The nanobody covered a largely nonpolar surface of CbpM, a chaperone-modulator protein from Legionella. Leucines and a valine lined its helices, beside a short loop, with charged residues at the rim.

Target sequence: MDKNVSFSYVEVCQKYNLSEELLTEMMEHGLFETRNLKKTQFDYFTLHKIQSAQRLQRDLGINMPGVVLVLELLEELERVRNELSILQRHVDEI

Starting nanobody: QVQLVESGGGLVQTGDSLRLSCAASGRTDDILAMGWFRQAPGKERELVAAIAWIRGRTYYADFAKGRFTISRDNAKNMLYLRMSSLKPEDTAVYYCAALDVSLIGDDDHLSIYWGQGTQVTVSS

In silico complex, binder last:
């Protein structure tokens, strides 16, 4: 997927099988922010997060607050991994 | 591979407190977080509270804020939920959960492990 492409609300709902109810729930729990859902342009990163949330909810069988928590924990894990990678390179240079 | 055993549930009255415990055993090295979910009849399993293993940050559902406290004892592999000011709407089966991240080849794989649940019933 081209990371510079944005998608309209209509495109997201139709192409990715995402309902207004689900997108509203995700917005209410802070997965993304917008003043007007139906006029939102979704960038690649936001759409990827939405799709990940949909997948996690289905696969883990938990409610949206739980899904948002899992996504936050995964982001924290990746940040810690990046910090360790940077520190390991500095140790190896010493 | 992770075994979770809850205890501490029971029948209490509105306004009472309870402390739930969860003992974790087995392969616990890859746990990213642990938490409590609850499920009342006819409802989805909903997050109550969680605590991350990294830095120990806690998370609470809106209905739990101010009334429930999650804590852990890493030396004993124990997770706790102290529930106060209990209401009839808190009646549910409470499940301990562990979120595990493991590698298979180059990929991360998420698993959630559930205990068998402990019933909390809050009477009027």
């Amino acid at each position: 997927m081209d990371k510079n492409v944005s998608f309209s609300y209509v495109e997201v709902c139709q192409k990715y099988n995402l309902s207004e109810e689900l997108l509203t729930e995700m917005m209410e729990h802070g997965l993304f922010e917008t003043r007007n859902l139906k006029k939102t342009q979704f960038d690649y990163f936001t759409l990827h997060k939405i799709q990940s949330a949909q997948r996690l909810q289905r696969d883990l069988g938990i409610n949206m607050p739980g899904v948002v928590l899992v996504l936050e924990l995964l982001e924290e894990l990746e940040r810690v991994r990046n910090e360790l990678s940077i520190l390991q390179r500095h140790v190896d240079e010493i | 591979q992770v075994q979770l055993v809850e205890s501490g549930g029971g029948l209490v009255q509105t306004g009472d407190s309870l402390r739930l415990s969860c003992a974790a055993s087995g392969r616990t090295d890859d746990i990213l977080a642990m938490g409590w979910f609850r499920q009342a009849p006819g409802k989805e399993r909903e997050l109550v509270a969680a605590i991350a293993w990294i830095r120990g940050r806690t998370y609470y559902a809106d209905f739990a804020k101010g009334r429930f406290t999650i804590s852990r004892d890493n030396a004993k592999n124990m997770l706790y939920l102290r529930m106060s000011s209990l209401k009839p709407e808190d009646t549910a089966v409470y499940y301990c959960a562990a979120l595990d991240v493991s590698l298979i080849g180059d990929d991360d794989h998420l698993s959630i492990y559930w205990g068998q649940g402990t019933q909390v019933t809050v009477s009027s």

Residues are numbered sequentially along each chain, not by an antibody scheme. All structures and binding effects here were computed, not measured in a laboratory. Each variant carried two changes to the nanobody and was compared with the template, the best design up to that point.

## Variant 1

Leucine 32 to phenylalanine, with aspartate 108 to histidine, was predicted to bind more weakly. In CDR1, Phe32 kept the contact with target Leu73 and added Leu74. In CDR3, His108 traded a salt bridge with target Arg81 for a hydrogen bond to Glu78, possibly a poor exchange.

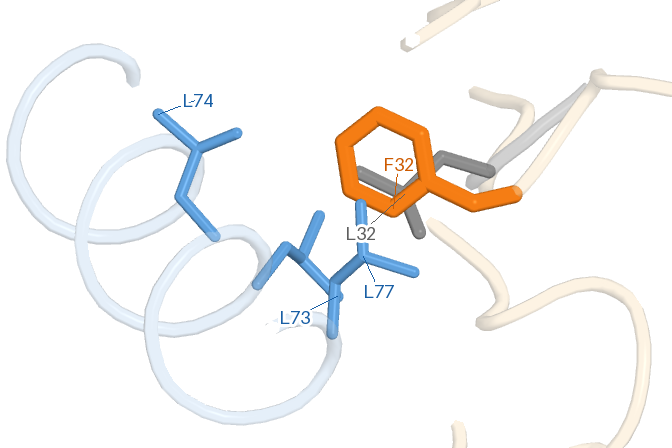
Leucine 32 to phenylalanine beside target Leu73, Leu74 and Leu77, with the old side chain gray, the new orange and the target blue. Only one of the repeated predictions is pictured each time, with dashes for its possible hydrogen bonds; the text follows the consensus of the predictions, so the two can differ.

## Variant 2

Alanine 50 to glutamine and leucine 110 to glutamate scored far below the template, with no reliable binding geometry. Ala50 in CDR2 had grazed target Leu69, and Leu110 in CDR3 had rested on target Leu74. Burying a carboxylate among leucines would probably be costly.

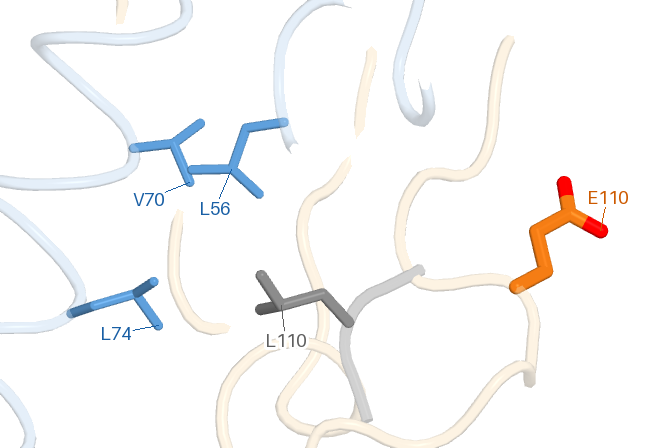
Leucine 110 to glutamate, laid onto the template's pose, near target Leu56, Val70 and Leu74.

## Variant 3

Isoleucine 54 to lysine, with leucine 99 to alanine, made binding much less likely by the model, which could not place the nanobody confidently. Ile54 in CDR2 had only brushed target Glu76, Leu77 and Val80. Leu99 in CDR3 had packed against target Val70, where alanine may have left a gap.

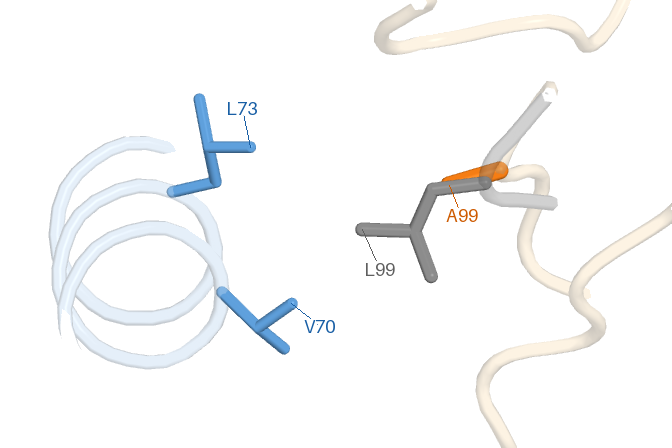
Leucine 99 to alanine, laid onto the template's pose, near target Val70 and Leu73.

## Variant 4

Leucine 32 to phenylalanine and tyrosine 59 to asparagine were predicted to be strongly deleterious, leaving the pose uncertain. Tyr59 in CDR2 had lain against target Leu69. Phe32 had appeared in a milder loss, so suspicion fell on replacing the broad ring with a small amide.

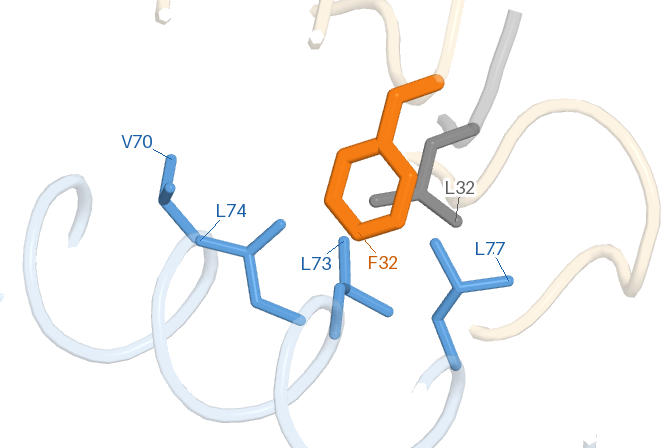
Leucine 32 to phenylalanine near target Val70, Leu73, Leu74 and Leu77.

## Variant 5

With tyrosine 59 to threonine and isoleucine 112 to glutamine, the modelled interface deteriorated sharply, and no dependable pose emerged. The original residues had covered target Leu69 and, from CDR3, Leu60. Both replacements offered those leucines less nonpolar surface.

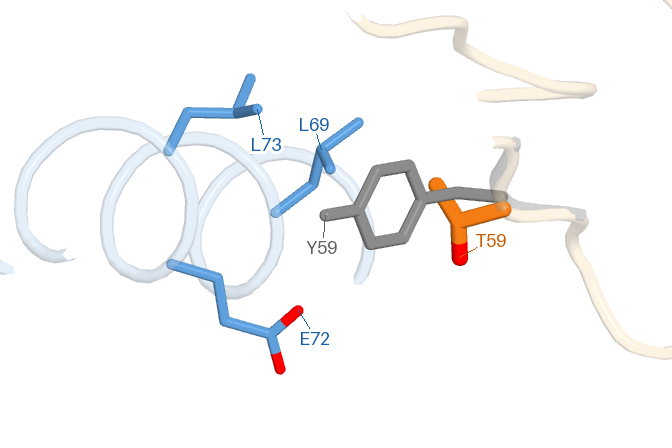
Tyrosine 59 to threonine, laid onto the template's pose, near target Leu69, Glu72 and Leu73.

## Variant 6

Serine 102 to arginine and serine 111 to threonine were predicted to tighten binding, and this variant became the template. Neither CDR3 position touched the target steadily, before or after. The nanobody's Val101 gained a contact with target Leu74, perhaps through a small shift of the loop.

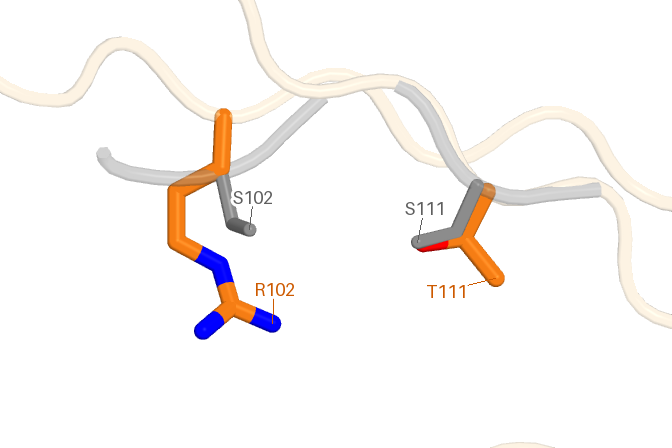
Serine 102 to arginine and serine 111 to threonine, with no target residue close enough to draw.

## Variant 7

Valine 101 to leucine, with leucine 103 to tryptophan, scored far below the template and gave no trustworthy pose. Val101 had fitted against target Leu74 and Leu77, and Leu103 against target Arg81. The larger side chains may have crowded CDR3 away from the helix.

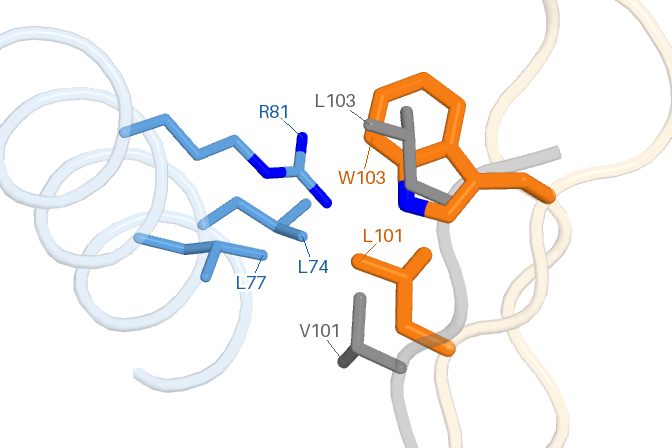
Valine 101 to leucine and leucine 103 to tryptophan near target Leu74, Leu77 and Arg81.

## Variant 8

Methionine 34 to leucine and isoleucine 112 to methionine improved the modelled interface, and both were carried forward. Position 34 in CDR1 made no lasting target contact, while Met112 met target Leu60 as isoleucine had. A flexible, unbranched chain may have fitted better, but the contacts did not explain the gain.

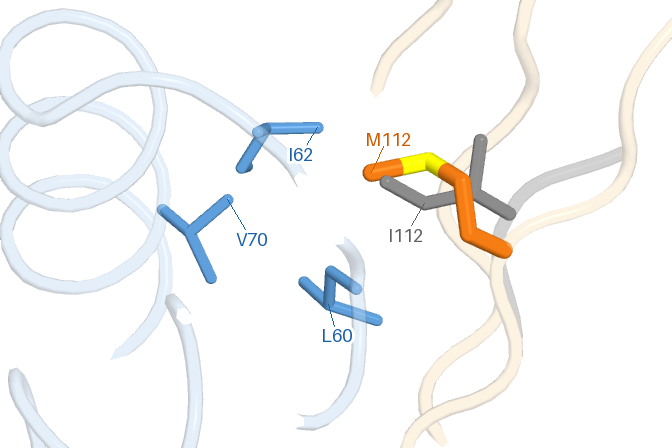
Isoleucine 112 to methionine near target Leu60, Ile62 and Val70.

## Variant 9

Isoleucine 104 to valine, with aspartate 106 to glycine, was predicted to be neutral, so the template stayed. Old and new residues at these CDR3 positions lacked steady target contacts, which probably explained the tolerance.

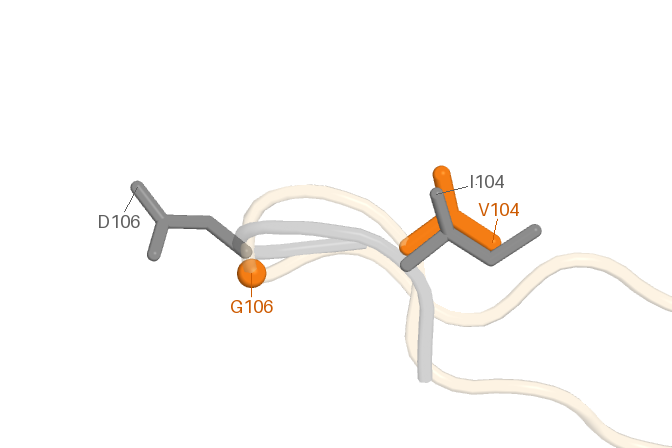
Isoleucine 104 to valine and aspartate 106 to glycine, with no target residue close enough to draw.

## Variant 10

Alanine 50 to leucine and tyrosine 59 to methionine were predicted to weaken binding greatly. Met59 touched target Leu69 and Leu73, as the template's tyrosine did, and Leu50 only skimmed them. Elsewhere, nanobody Val101 lost target Leu74, while nanobody Leu32 gained it and nanobody Arg57 formed a salt bridge with target Glu72. Nonpolar character alone seemed insufficient, and shape may have mattered too.

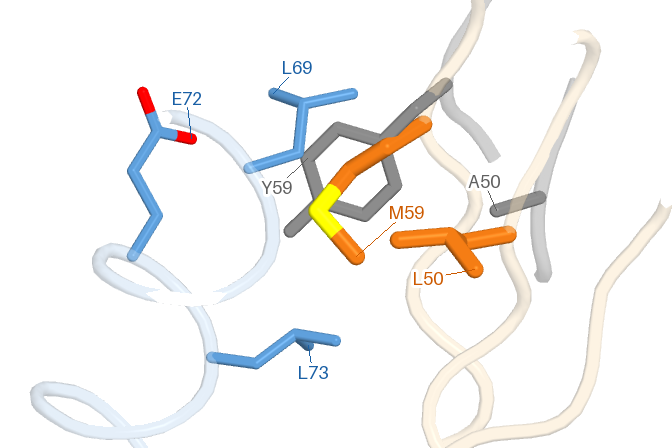
Tyrosine 59 to methionine and alanine 50 to leucine near target Leu69, Glu72 and Leu73.

## Variant 11

Tyrosine 59 to arginine, with methionine 112 to asparagine, scored far below the template, and the model settled on no convincing pose. Charged or polar groups replaced the side chains covering target Leu69, Leu73 and Leu60, presumably a poor match for all three.

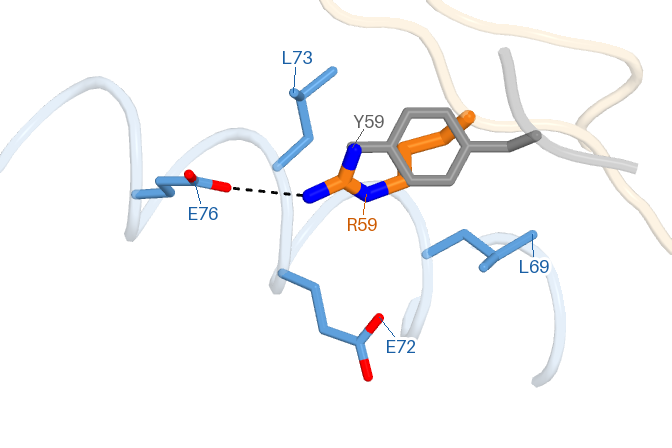
Tyrosine 59 to arginine near target Leu69, Glu72, Leu73 and Glu76.

## Variant 12

Valine 101 to leucine and methionine 112 to phenylalanine were predicted to be deleterious. Leu101 retained target Leu74 and Leu77, and Phe112 reached beyond target Leu60 to Ile62 and Val70. However, nanobody Leu32 lost target Leu73, nanobody Leu103 lost target Arg81, and nanobody Asp108 moved away from target Glu78. The added bulk may have displaced neighbouring contacts.

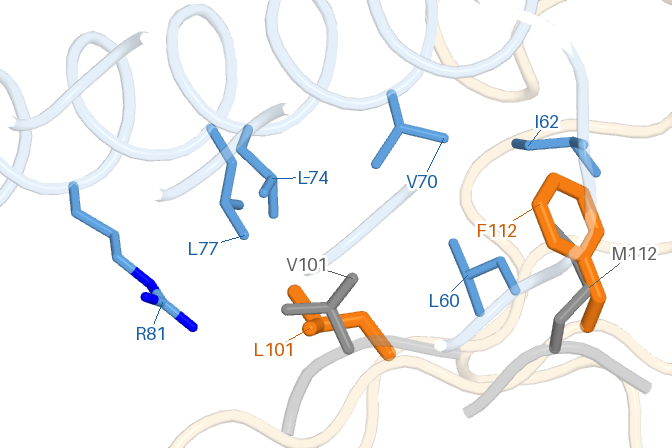
Valine 101 to leucine and methionine 112 to phenylalanine near target Leu60, Ile62, Val70, Leu74, Leu77 and Arg81.

## Variant 13

Leucine 99 to glutamine, with aspartate 108 to glycine, was much less likely to bind, by the model, and its placement was uncertain. Glutamine brought an amide to the site facing target Val70. Glycine removed the salt bridge with target Arg81, along with a like-charge approach to Glu78. Either change could have been responsible.

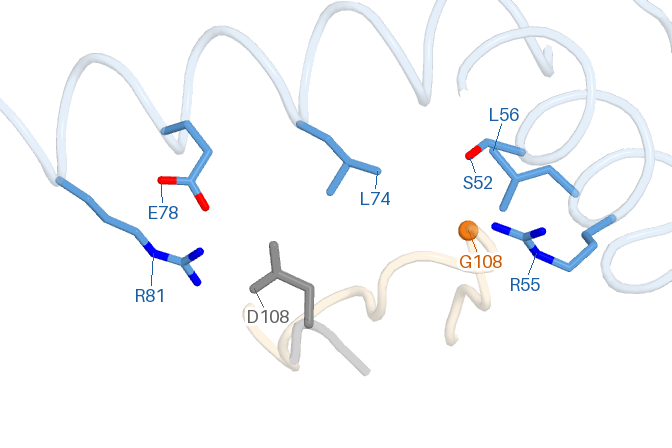
Aspartate 108 to glycine, laid onto the template's pose, near target residues including Leu74, Glu78 and Arg81.

## Variant 14

Leucine 32 to tryptophan and aspartate 108 to lysine were predicted to bind far more weakly. Leu32 had touched target Leu73 and Leu77, but tryptophan kept only Leu77. Lys108 formed a salt bridge with target Glu78 yet lay near the positive Arg81, exchanging one likely repulsion for another.

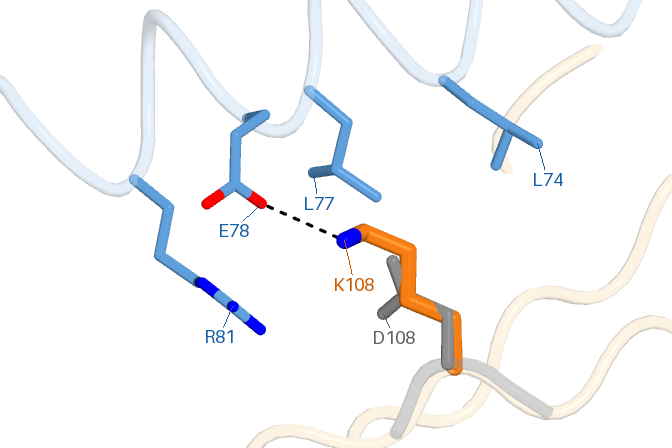
Aspartate 108 to lysine near target Leu74, Leu77, Glu78 and Arg81.

## Variant 15

Aspartate 108 to tyrosine, with histidine 109 to asparagine, scored level with the template and was not kept. Tyr108 packed against target Leu74, Leu77 and Arg81 and hydrogen-bonded to Glu78 and Arg81, apparently offsetting the lost salt bridge. Position 109 had no steady contact in either form.

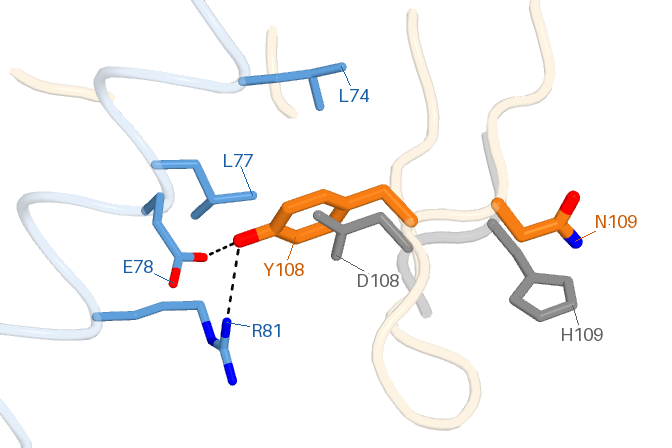
Aspartate 108 to tyrosine and histidine 109 to asparagine near target Leu74, Leu77, Glu78 and Arg81.

## Variant 16

With leucine 32 to tryptophan and valine 101 to isoleucine, the modelled interface deteriorated. Ile101 preserved valine's contacts, and nanobody Asp108 moved off target Glu78 and onto Leu74. Trp32 again missed target Leu73, suggesting that its ring fitted poorly.

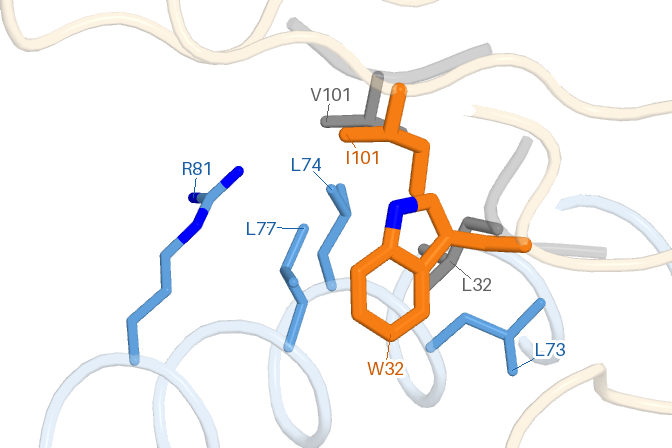
Valine 101 to isoleucine and leucine 32 to tryptophan near target Leu73, Leu74, Leu77 and Arg81.

## Variant 17

Isoleucine 54 to histidine and leucine 110 to valine were predicted to be beneficial and entered the template. His54 gave up isoleucine's contacts with target Glu76 and Val80. Val110, though smaller than leucine, touched target Leu56 and Leu60 as well as Leu74, perhaps by seating more snugly among them.

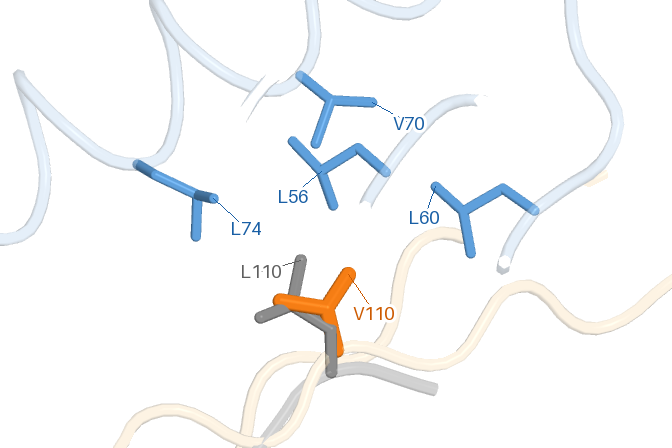
Leucine 110 to valine near target Leu56, Leu60, Val70 and Leu74.

## Variant 18

Aspartate 106 to glycine, with aspartate 108 to tyrosine, left predicted binding about the same and was set aside. Position 106 remained without steady contacts. In place of the salt bridge, Tyr108 again hydrogen-bonded to target Glu78 and Arg81, packing against both and Leu77. Nanobody Val101 lost its own contact with that leucine.

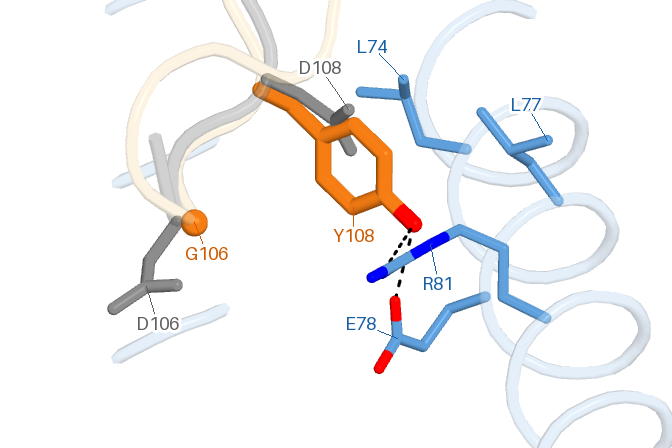
Aspartate 108 to tyrosine and aspartate 106 to glycine near target Leu74, Leu77, Glu78 and Arg81.

## Variant 19

Histidine 54 to isoleucine and threonine 58 to leucine were predicted to be neutral, leaving the template unchanged. Ile54 regained target Glu76, position 58 in CDR2 made no steady contact, and nanobody Leu47 lost target Pro65. Restoring isoleucine at no apparent cost suggested, without proving, that Val110 had supplied the earlier gain.

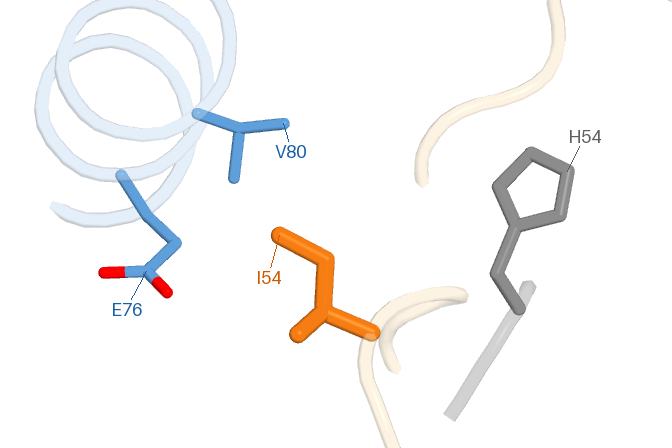
Histidine 54 to isoleucine, with the template laid onto the new pose, near target Glu76 and Val80.

## What the target wanted

The best design was variant 17, which scored far above the start and had a confidently modelled interface. It carried Leu34, His54, Arg102, Val110, Thr111 and Met112.

Final nanobody: QVQLVESGGGLVQTGDSLRLSCAASGRTDDILALGWFRQAPGKERELVAAIAWHRGRTYYADFAKGRFTISRDNAKNMLYLRMSSLKPEDTAVYYCAALDVRLIGDDDHVTMYWGQGTQVTVSS

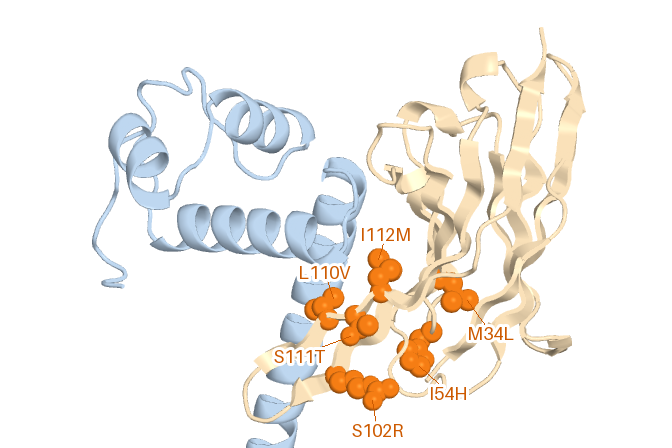
The final complex, with the target pale blue, the nanobody pale orange and side chains that differ from the start as orange spheres.

The predictions favored closely fitted nonpolar side chains along the target's helices: Leu32 and Tyr59 on target Leu73, Tyr59 also on Leu69, Leu99 on Val70 and Leu73, Val101 on Leu74 and Leu77, Val110 among Leu56, Leu60 and Leu74, and Met112 on Leu60. At the rim, Leu103 rested on target Arg81, and position 108 accepted either aspartate for a salt bridge or tyrosine for packing and hydrogen bonds.

The framework, never varied, held the target's loop. Its Phe37 and Trp114 packed against target Ile62, while Arg45 and Leu47 hydrogen-bonded through their backbones to target Asn63.

With changes always paired, individual effects remained inferences. The predictions nevertheless argued against replacing Tyr59, enlarging positions 32, 50 or 101, shrinking Leu99, placing polar or charged groups at 99, 110 or 112, and putting histidine, lysine or glycine at 108.